Computed single-residue substitutions in a nanobody against the YdhG-like domain-containing protein

The target is the YdhG-like domain-containing protein from Actinomycetes.

Target sequence: MSEPETTPDTTPDTTTDTTPDAEAPGAPTTVDAYVHGFPDGPRQVLEQVHAALRRAVPGGEEKIRYGMPAIMFADRYGIHFAGWKKHVGLYPVGELDPDLEAEIAPHRAAKDTVQFFYKDPVPYDLIERVARALAARHRA

Starting nanobody sequence, the first baseline: QVQLQESGGGLVQAGGSLRLSCAASGSTVSDAFMTWYRQAPGKQREWVATMIPSGTTRYASSVEGRFTLSRDNAKNTVYLQMNSLKPEDTAVYYCNLDSDDGDYWGQGTQVTVSS

Predicted structure:
């Protein structure tokens, strides 16, 4: 956050600073707060997705971006996940090497979108490998 | 050199509709995360809706079912159709373009919903 609530440009970070004690109601500001807002079943899956992404990007900054948890590879590049009623989505998951793409293809919902249904076994090791591959493309 | 030009805000009666536009120049909307945020006086900026480059849309729970985000690639413009407006939707609405070449913001457009 920045100090000023008047213009969004003075602080590019999503913001929270010198305000008295009120936060935006109902809007989680941390990944843990976001995940803990879900019912037990989806929450357990989201916790494991979060853990897989943390393993893939050790030390990556965690924040809420576009209304969803993100694990950052660099200043503006990261992978986001969001819980839906029946599934968790990952964004963006662009082009992958052919072997990894073959594994992820059954889970693609759109060009840059991958999703996993809570009622199915979720392949957390695959999620970790995908995130690691994406992070490697943006390493300096 | 990237510029976002927002329009469509105004005063509207509760239950009414508005369509916000965000026309981009200097960058391509279909290559970016296109997001609307809003900020009411005295409150923190709140995420409203995002379209990712593939066209998939995400909405805050407070607006889902009432707001629809769409994109016209030929005009390089995104739209936020806001239906069933409530006084709680009163805010300045900001368009954001986030791409590999930068993170850009519009000037904001005021939406006021009277009861």
């Amino acid at each position: 956050m920045s100090e000023p609530e008047t213009t969004p440009d003075t602080t590019p970070d999503t913001t929270t600073d010198t305000t008295p004690d009120a936060e935006a109601p109902g809007a989680p500001t941390t990944v843990d707060a976001y995940v803990h807002g879900f019912p037990d079943g989806p929450r357990q899956v989201l916790e494991q997705v979060h853990a897989a992404l943390r393993r893939a990007v050790p030390g990556g900054e965690e924040k809420i971006r576009y209304g969803m948890p993100a694990i950052m590879f660099a200043d503006r590049y990261g992978i986001h996940f969001a819980g839906w009623k029946k599934h968790v989505g990952l964004y963006p998951v662009g082009e992958l090497d052919p072997d990894l793409e073959a594994e992820i293809a059954p889970h693609r919902a759109a060009k840059d979108t991958v999703q996993f249904f809570y009622k199915d076994p979720v392949p957390y090791d695959l999620i970790e490998r995908v995130a690691r591959a994406l992070a490697a493309r943006h390493r300096a | 050199q990237v510029q976002l030009q927002e329009s469509g805000g105004g005063l509207v009666q509760a239950g009414g509709s508005l369509r916000l536009s965000c026309a981009a120049s200097g960058s391509t909307v279909s290559d970016a995360f296109m997001t609307w945020y809003r900020q009411a006086p005295g409150k923190q900026r709140e995420w409203v809706a995002t379209m990712i480059p593939s066209g998939t849309t995400r909405y805050a729970s407070s607006v889902e079912g009432r707001f629809t985000l769409s994109r016209d690639n030929a005009k390089n413009t995104v739209y936020l159709q806001m239906n069933s407006l409530k006084p709680e939707d009163t805010a300045v609405y900001y368009c954001n373009l986030d791409s590999d070449d930068g993170d850009y913001w519009g000037q904001g457009t005021q939406v006021t919903v009277s009861s």

Every structure and every change in binding reported here is a computed prediction, not a measurement; residues are numbered sequentially along each chain.

1. The first mutant carries lysine in place of Thr56 in CDR2. The substitution is computed to be favorable, and it is carried into the baseline. Thr56 has no lasting contact with the target, whereas Lys56 lies against the target's Trp84 as the binder shifts its placement. The likely benefit is reach: the longer side chain spans a gap that threonine leaves open.

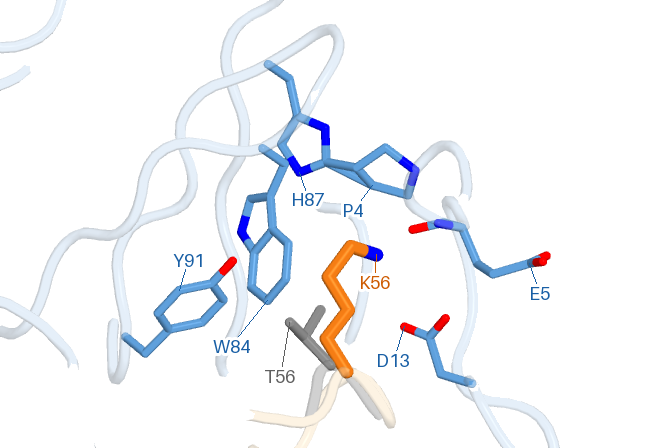
Close-up of lysine in place of Thr56, with the old side chain in gray, the new one in orange and target residues, including Asp13, Trp84 and His87, in blue. The close-ups each come from a single predicted structure, whose polar contacts are dashed; only those that persist from model to model count as bonds in the text.

2. In the second mutant, tyrosine replaces Phe33 in CDR1. This is computed to be strongly unfavorable, so the baseline keeps phenylalanine. Phe33 sits among the target's Tyr66, His80, Tyr91 and Pro92; Tyr33 holds only Tyr66, and the binder moves. The two side chains differ by one hydroxyl, so the added polar group probably fits poorly in this largely aromatic setting.

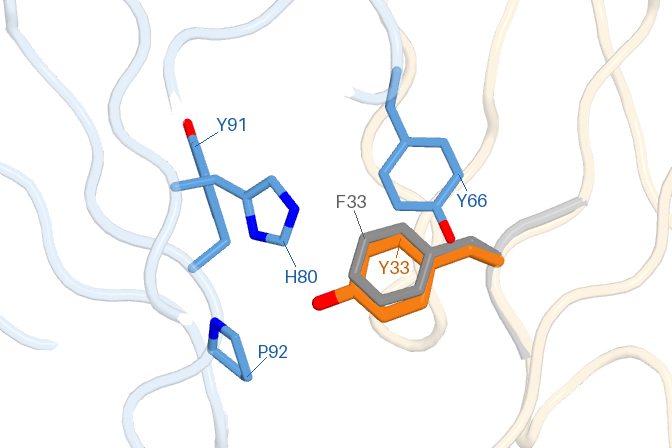
Close-up of tyrosine in place of Phe33, with target residues Tyr66, His80, Tyr91 and Pro92.

3. The next substitution is glycine in place of Asp103 in CDR3. It is computed to be unfavorable and is not kept. Asp103 rests against the target's Arg76, which Gly103 only grazes. The shifted binder brings its Arg45, Tyr94 and Trp105 against the target's Pro12, but these new contacts do not make up the difference. Losing an acidic side chain beside a basic one is a plausible cause.

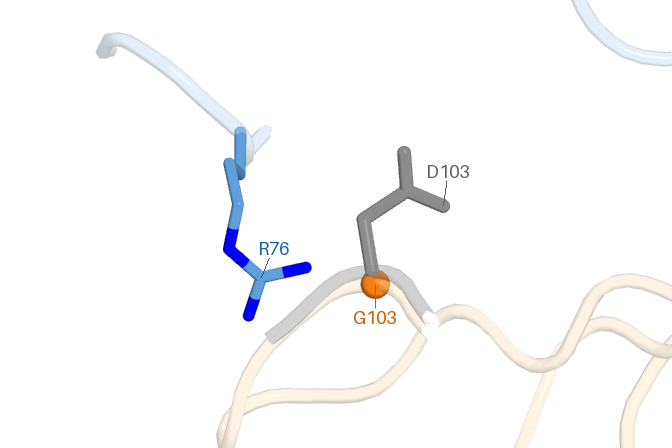
Close-up of glycine in place of Asp103, with target residue Arg76.

4. Proline in place of Asp31, in CDR1, is computed to be favorable, and the baseline now contains both Pro31 and Lys56. The change costs a salt bridge between Asp31 and the target's Lys111. In return, Pro31 lies against the target's Pro92 and Asp112, while the binder's Ile52 reaches Met68 and Trp84 and its Pro53 reaches Tyr91. The broader nonpolar contact presumably outweighs the lost ion pair.

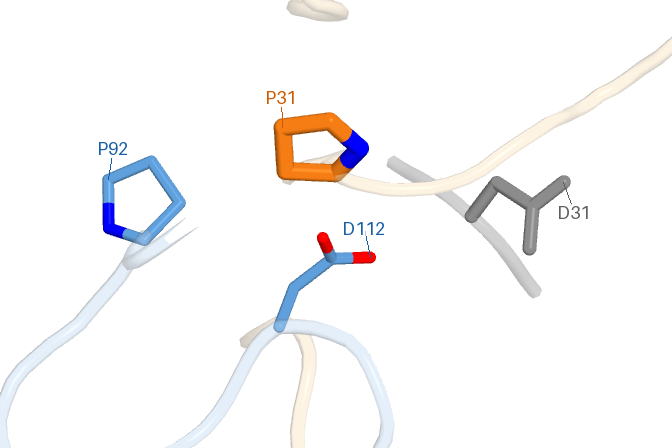
Close-up of proline in place of Asp31, with target residues Pro92 and Asp112.

5. Methionine in place of Phe33 returns to the CDR1 position of the second mutant. It is computed to be strongly unfavorable, and Phe33 stays. Met33 still touches the target's Tyr66, Met68 and Tyr91 but loses His80 and Pro92. Contacts from the binder's Pro31 to Asp112, Ile52 to Met68 and Pro53 to Tyr91 also disappear, although its Arg58 gains a hydrogen bond to Tyr34. Methionine is nonpolar but has no ring, which suggests that an aromatic side chain matters here.

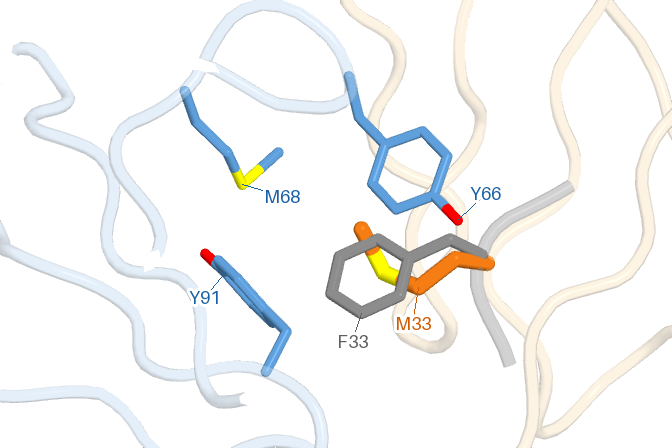
Close-up of methionine in place of Phe33, with target residues Tyr66, Met68 and Tyr91.

6. With tyrosine in place of Arg58 in CDR2, the mutant is computed to be strongly unfavorable, and the baseline is unchanged. Arg58 hydrogen-bonds through its side chain to the backbone of the target's Gly67 and lies against Trp84. For the mutant, the model does not settle on a reliable placement, so its contacts cannot be read. Tyrosine lacks arginine's charge and length, a likely reason that it cannot fill both roles.

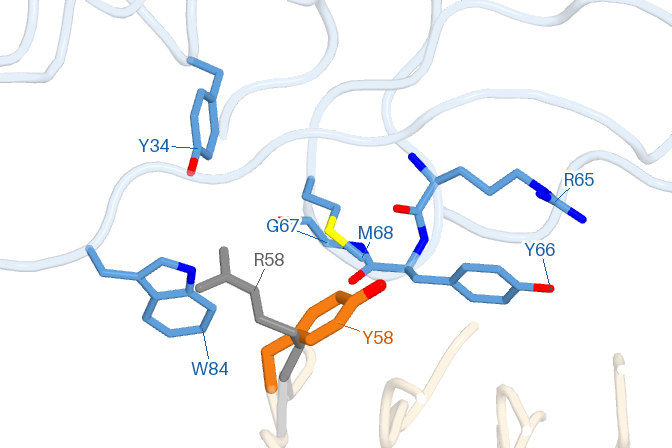
Close-up of tyrosine in place of Arg58, laid onto the earlier design's pose, with target residues including Tyr34, Gly67 and Trp84.

7. This mutant has threonine in place of Lys56, reversing the first substitution now that Pro31 is present. The reversal is computed to be strongly unfavorable; Lys56 remains. Thr56 does touch the target's Trp84 in this pose, but the binder shifts and its Pro53 no longer meets Tyr91. Contact with Trp84 alone is therefore not enough, and the length or charge of lysine probably contributes.

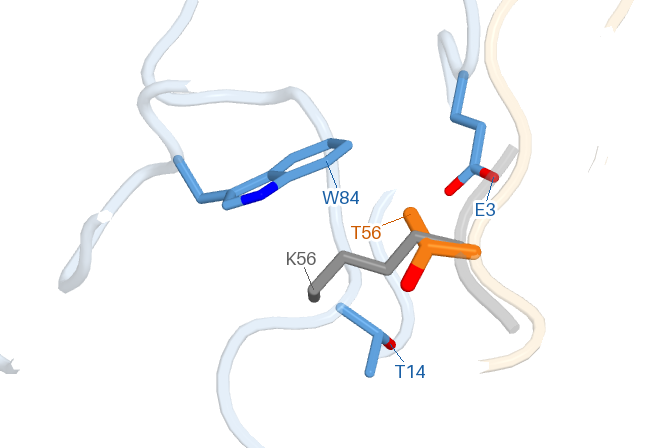
Close-up of threonine in place of Lys56, with target residues Glu3, Thr14 and Trp84.

8. Lysine in place of Ser30, in CDR1, is computed to be unfavorable, and serine is retained. Ser30 hydrogen-bonds to the target's Asp112, while Lys30 finds no lasting partner even though an acidic residue is near. One possible reason is that its positive charge is unwelcome close to the target's Lys111.

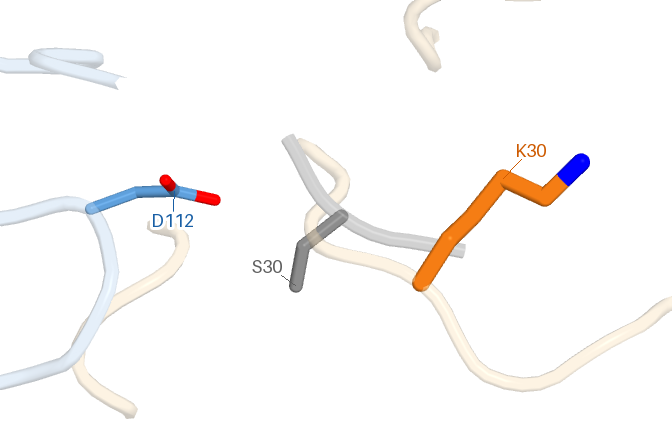
Close-up of lysine in place of Ser30, with target residue Asp112.

9. Histidine in place of Ser30 tests the same position. The change is computed to be neither favorable nor unfavorable, and the baseline keeps serine. His30 loses the hydrogen bond to the target's Asp112 and only brushes Lys111 and Asp112. Losing that bond thus need not be costly in itself. Histidine, usually uncharged near neutral pH, may avoid the penalty that lysine incurs.

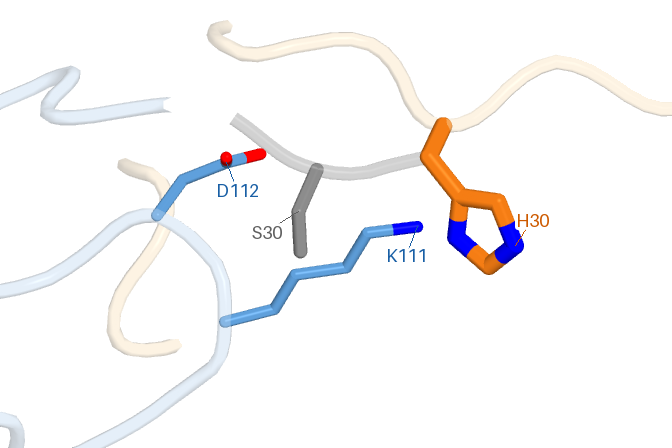
Close-up of histidine in place of Ser30, with target residues Lys111 and Asp112.

10. The next mutant has lysine in place of Pro31. It is computed to be strongly unfavorable, and Pro31 stays. Lys31 has no lasting contact, so those with the target's Pro92 and Asp112 are gone. The binder's Ile52 also leaves Met68 and Trp84, and its Pro53 leaves Tyr91. A positive charge near the target's Lys111, once the partner of Asp31, is a plausible added cost.

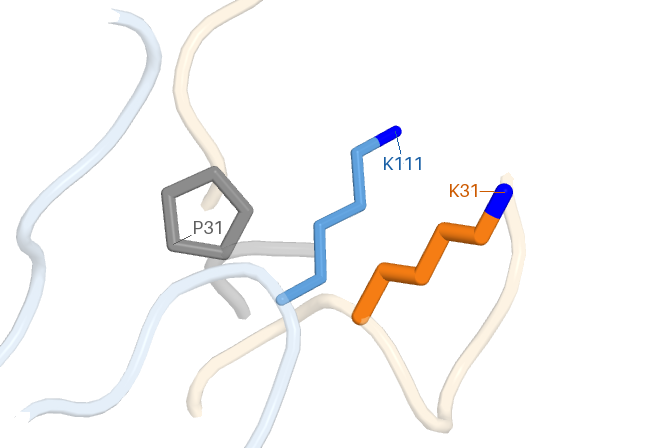
Close-up of lysine in place of Pro31, with target residue Lys111.

11. Valine in place of Asp100, in CDR3, is computed to be unfavorable and is set aside. The backbone of Asp100 hydrogen-bonds to the target's Arg76 and Tyr77; that of Val100 keeps only the bond to Tyr77. The substitution also removes a negative charge close to Arg76, which may be part of the loss.

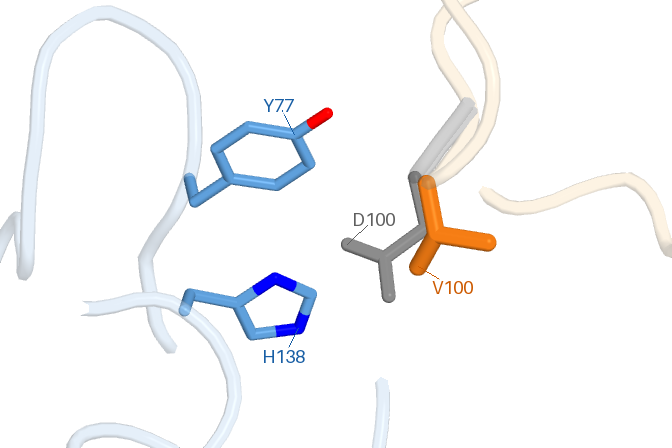
Close-up of valine in place of Asp100, with target residues Tyr77 and His138.

12. Asparagine in place of Pro31 is computed to be unfavorable, though less so than lysine at this position. The baseline retains proline. Asn31 has no lasting contact, and the binder's Ile52 and Pro53 lose the same neighbors as in the lysine mutant. Lys56 gains a salt bridge with the target's Asp13, which does not compensate. Asparagine is uncharged, so its polarity, in place of proline's nonpolar surface, is the likelier problem.

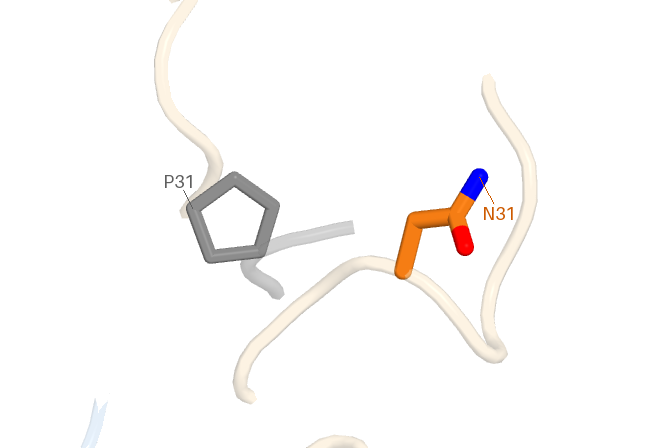
Close-up of asparagine in place of Pro31; no target residue is close enough to be drawn.

13. Phenylalanine in place of Arg58 is computed to be strongly unfavorable, and arginine is kept. As with tyrosine, no trustworthy placement emerges, so the new contacts remain unknown. Phenylalanine could in principle meet the target's Trp84, but its side chain cannot hydrogen-bond to the backbone of Gly67, as that of Arg58 does.

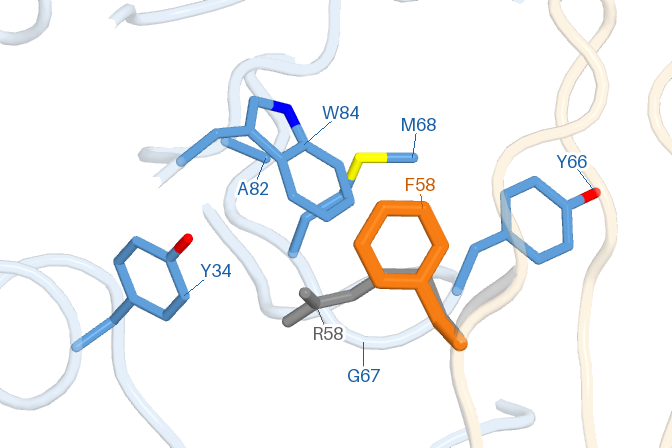
Close-up of phenylalanine in place of Arg58, laid onto the earlier design's pose, with target residues including Tyr34, Gly67 and Trp84.

14. Isoleucine in place of Thr57, in CDR2, is computed to be favorable and joins Lys56 and Pro31 in the baseline. Thr57 has no lasting contact, and Ile57 merely skims the target's Trp84. Elsewhere, the binder's Ser30 hydrogen-bonds to Lys111 and its Pro53 meets Asp112, while Pro31 leaves Asp112. The residue's own contacts do not explain the gain, which may come from the shift in placement.

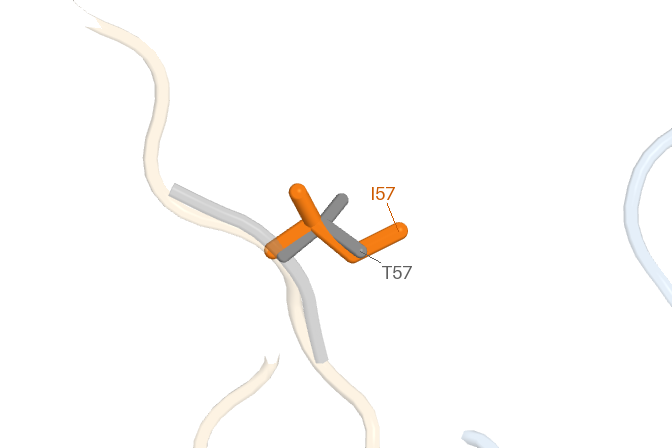
Close-up of isoleucine in place of Thr57; no target residue is close enough to be drawn.

15. Here isoleucine replaces Lys56. The mutant is computed to be strongly unfavorable, and lysine stays. In the current baseline, Lys56 forms a salt bridge with the target's Asp13 and lies against Trp84. Ile56 touches Trp84, Tyr91 and Thr113, but it cannot pair with Asp13. The binder's Phe33 also loses Met68 and Tyr91, and its Ser30 loses Lys111. New contacts from Ser54 to Thr113 and Asp100 to Tyr77 do not offset this. The missing charge is the probable cause.

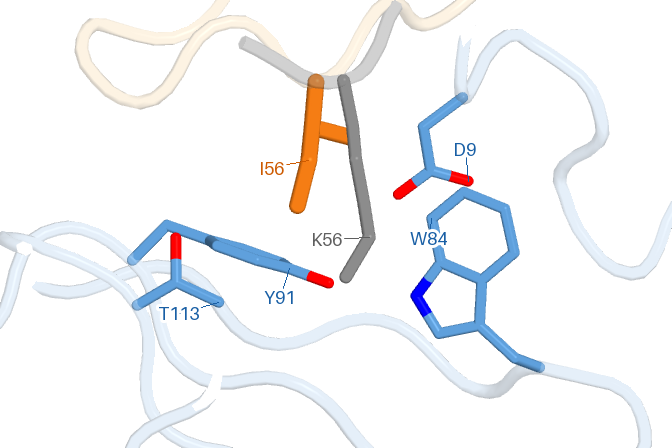
Close-up of isoleucine in place of Lys56, with target residues Asp9, Trp84, Tyr91 and Thr113.

16. Leucine in place of Lys56 is likewise computed to be strongly unfavorable and is not adopted. Leu56 lies against the target's Trp84 and Tyr91, again without the salt bridge to Asp13. Binder contacts from Ser30 to Lys111, Phe33 to Met68 and Pro53 to Tyr91 are lost too. As with isoleucine, added nonpolar contact does not seem to replace lysine's charge.

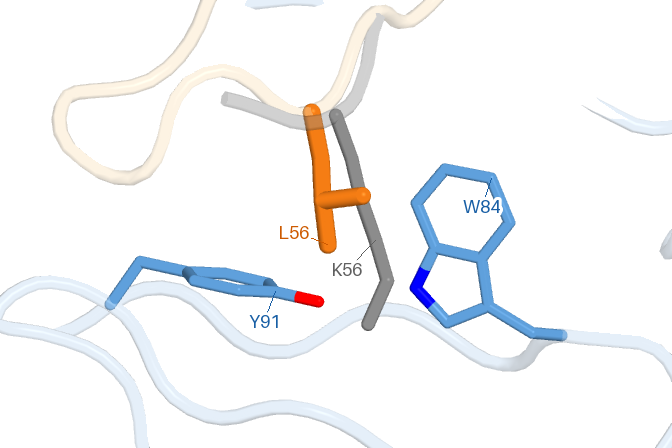
Close-up of leucine in place of Lys56, with target residues Trp84 and Tyr91.

17. Alanine in place of Ser54, in CDR2, is computed to be unfavorable, leaving the baseline as it is. Ala54 still touches the target's Thr113, but the backbone hydrogen bond that Ser54 makes there is gone. Pro31 regains Asp112, while Ser30 loses Lys111 and Pro53 loses both Tyr91 and Asp112. Since the lost bond belongs to the backbone, the shifted placement is a likelier cause than the missing hydroxyl itself.

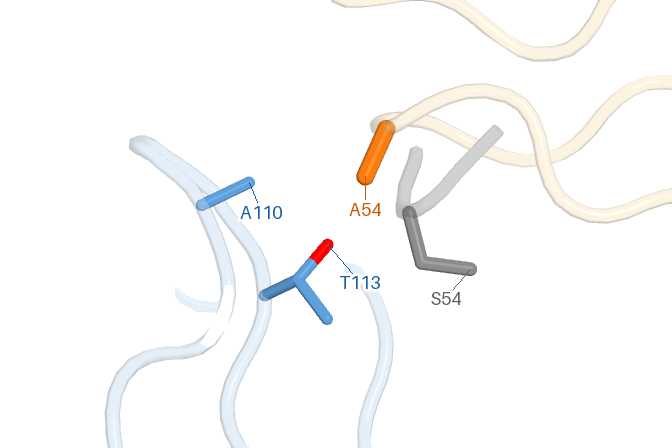
Close-up of alanine in place of Ser54, with target residues Ala110 and Thr113.

The best design overall is the baseline with Pro31, Lys56 and Ile57, computed to be strongly favorable relative to the starting nanobody.

Final nanobody sequence: QVQLQESGGGLVQAGGSLRLSCAASGSTVSPAFMTWYRQAPGKQREWVATMIPSGKIRYASSVEGRFTLSRDNAKNTVYLQMNSLKPEDTAVYYCNLDSDDGDYWGQGTQVTVSS

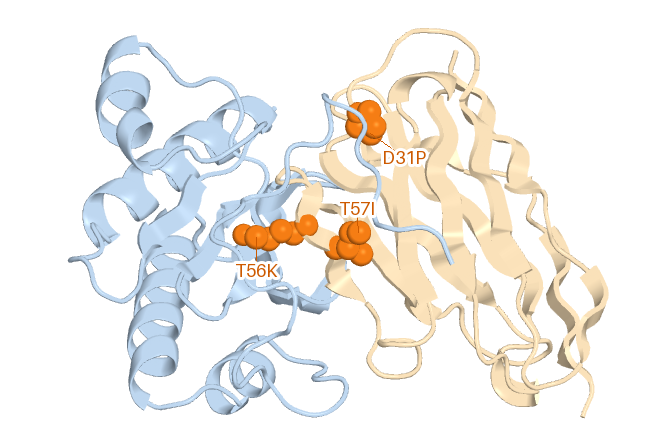
The whole final complex, with the target in pale blue, the binder in pale orange and the side chains that differ from the start as orange spheres.

For this target, the predictions favor a binder that sets an aromatic, nonpolar center among well-placed charges. At position 33, phenylalanine is preferred among the target's Tyr66, Met68, His80, Tyr91 and Pro92; both an added hydroxyl and the loss of the ring are costly. At position 58, arginine is favored beside Gly67 and Trp84, and aromatic replacements should be avoided. Position 56 calls for lysine, which can reach Trp84 and pair with Asp13; threonine, isoleucine and leucine all touch Trp84 yet fare much worse.

At position 31, proline is favored over aspartate, asparagine and lysine, consistent with a need for compact, nonpolar contact near Pro92. Position 30 accepts serine or histidine but not lysine, and extra positive charge near Lys111 is best avoided. Isoleucine is preferred to threonine at position 57, for reasons the contacts leave unclear, and serine to alanine at position 54. In CDR3, the predictions favor keeping aspartate at positions 100 and 103, close to the basic Arg76. Asp98, which forms salt bridges with the target's Arg65 and Arg76, appears to serve the same end, though no substitution tests it.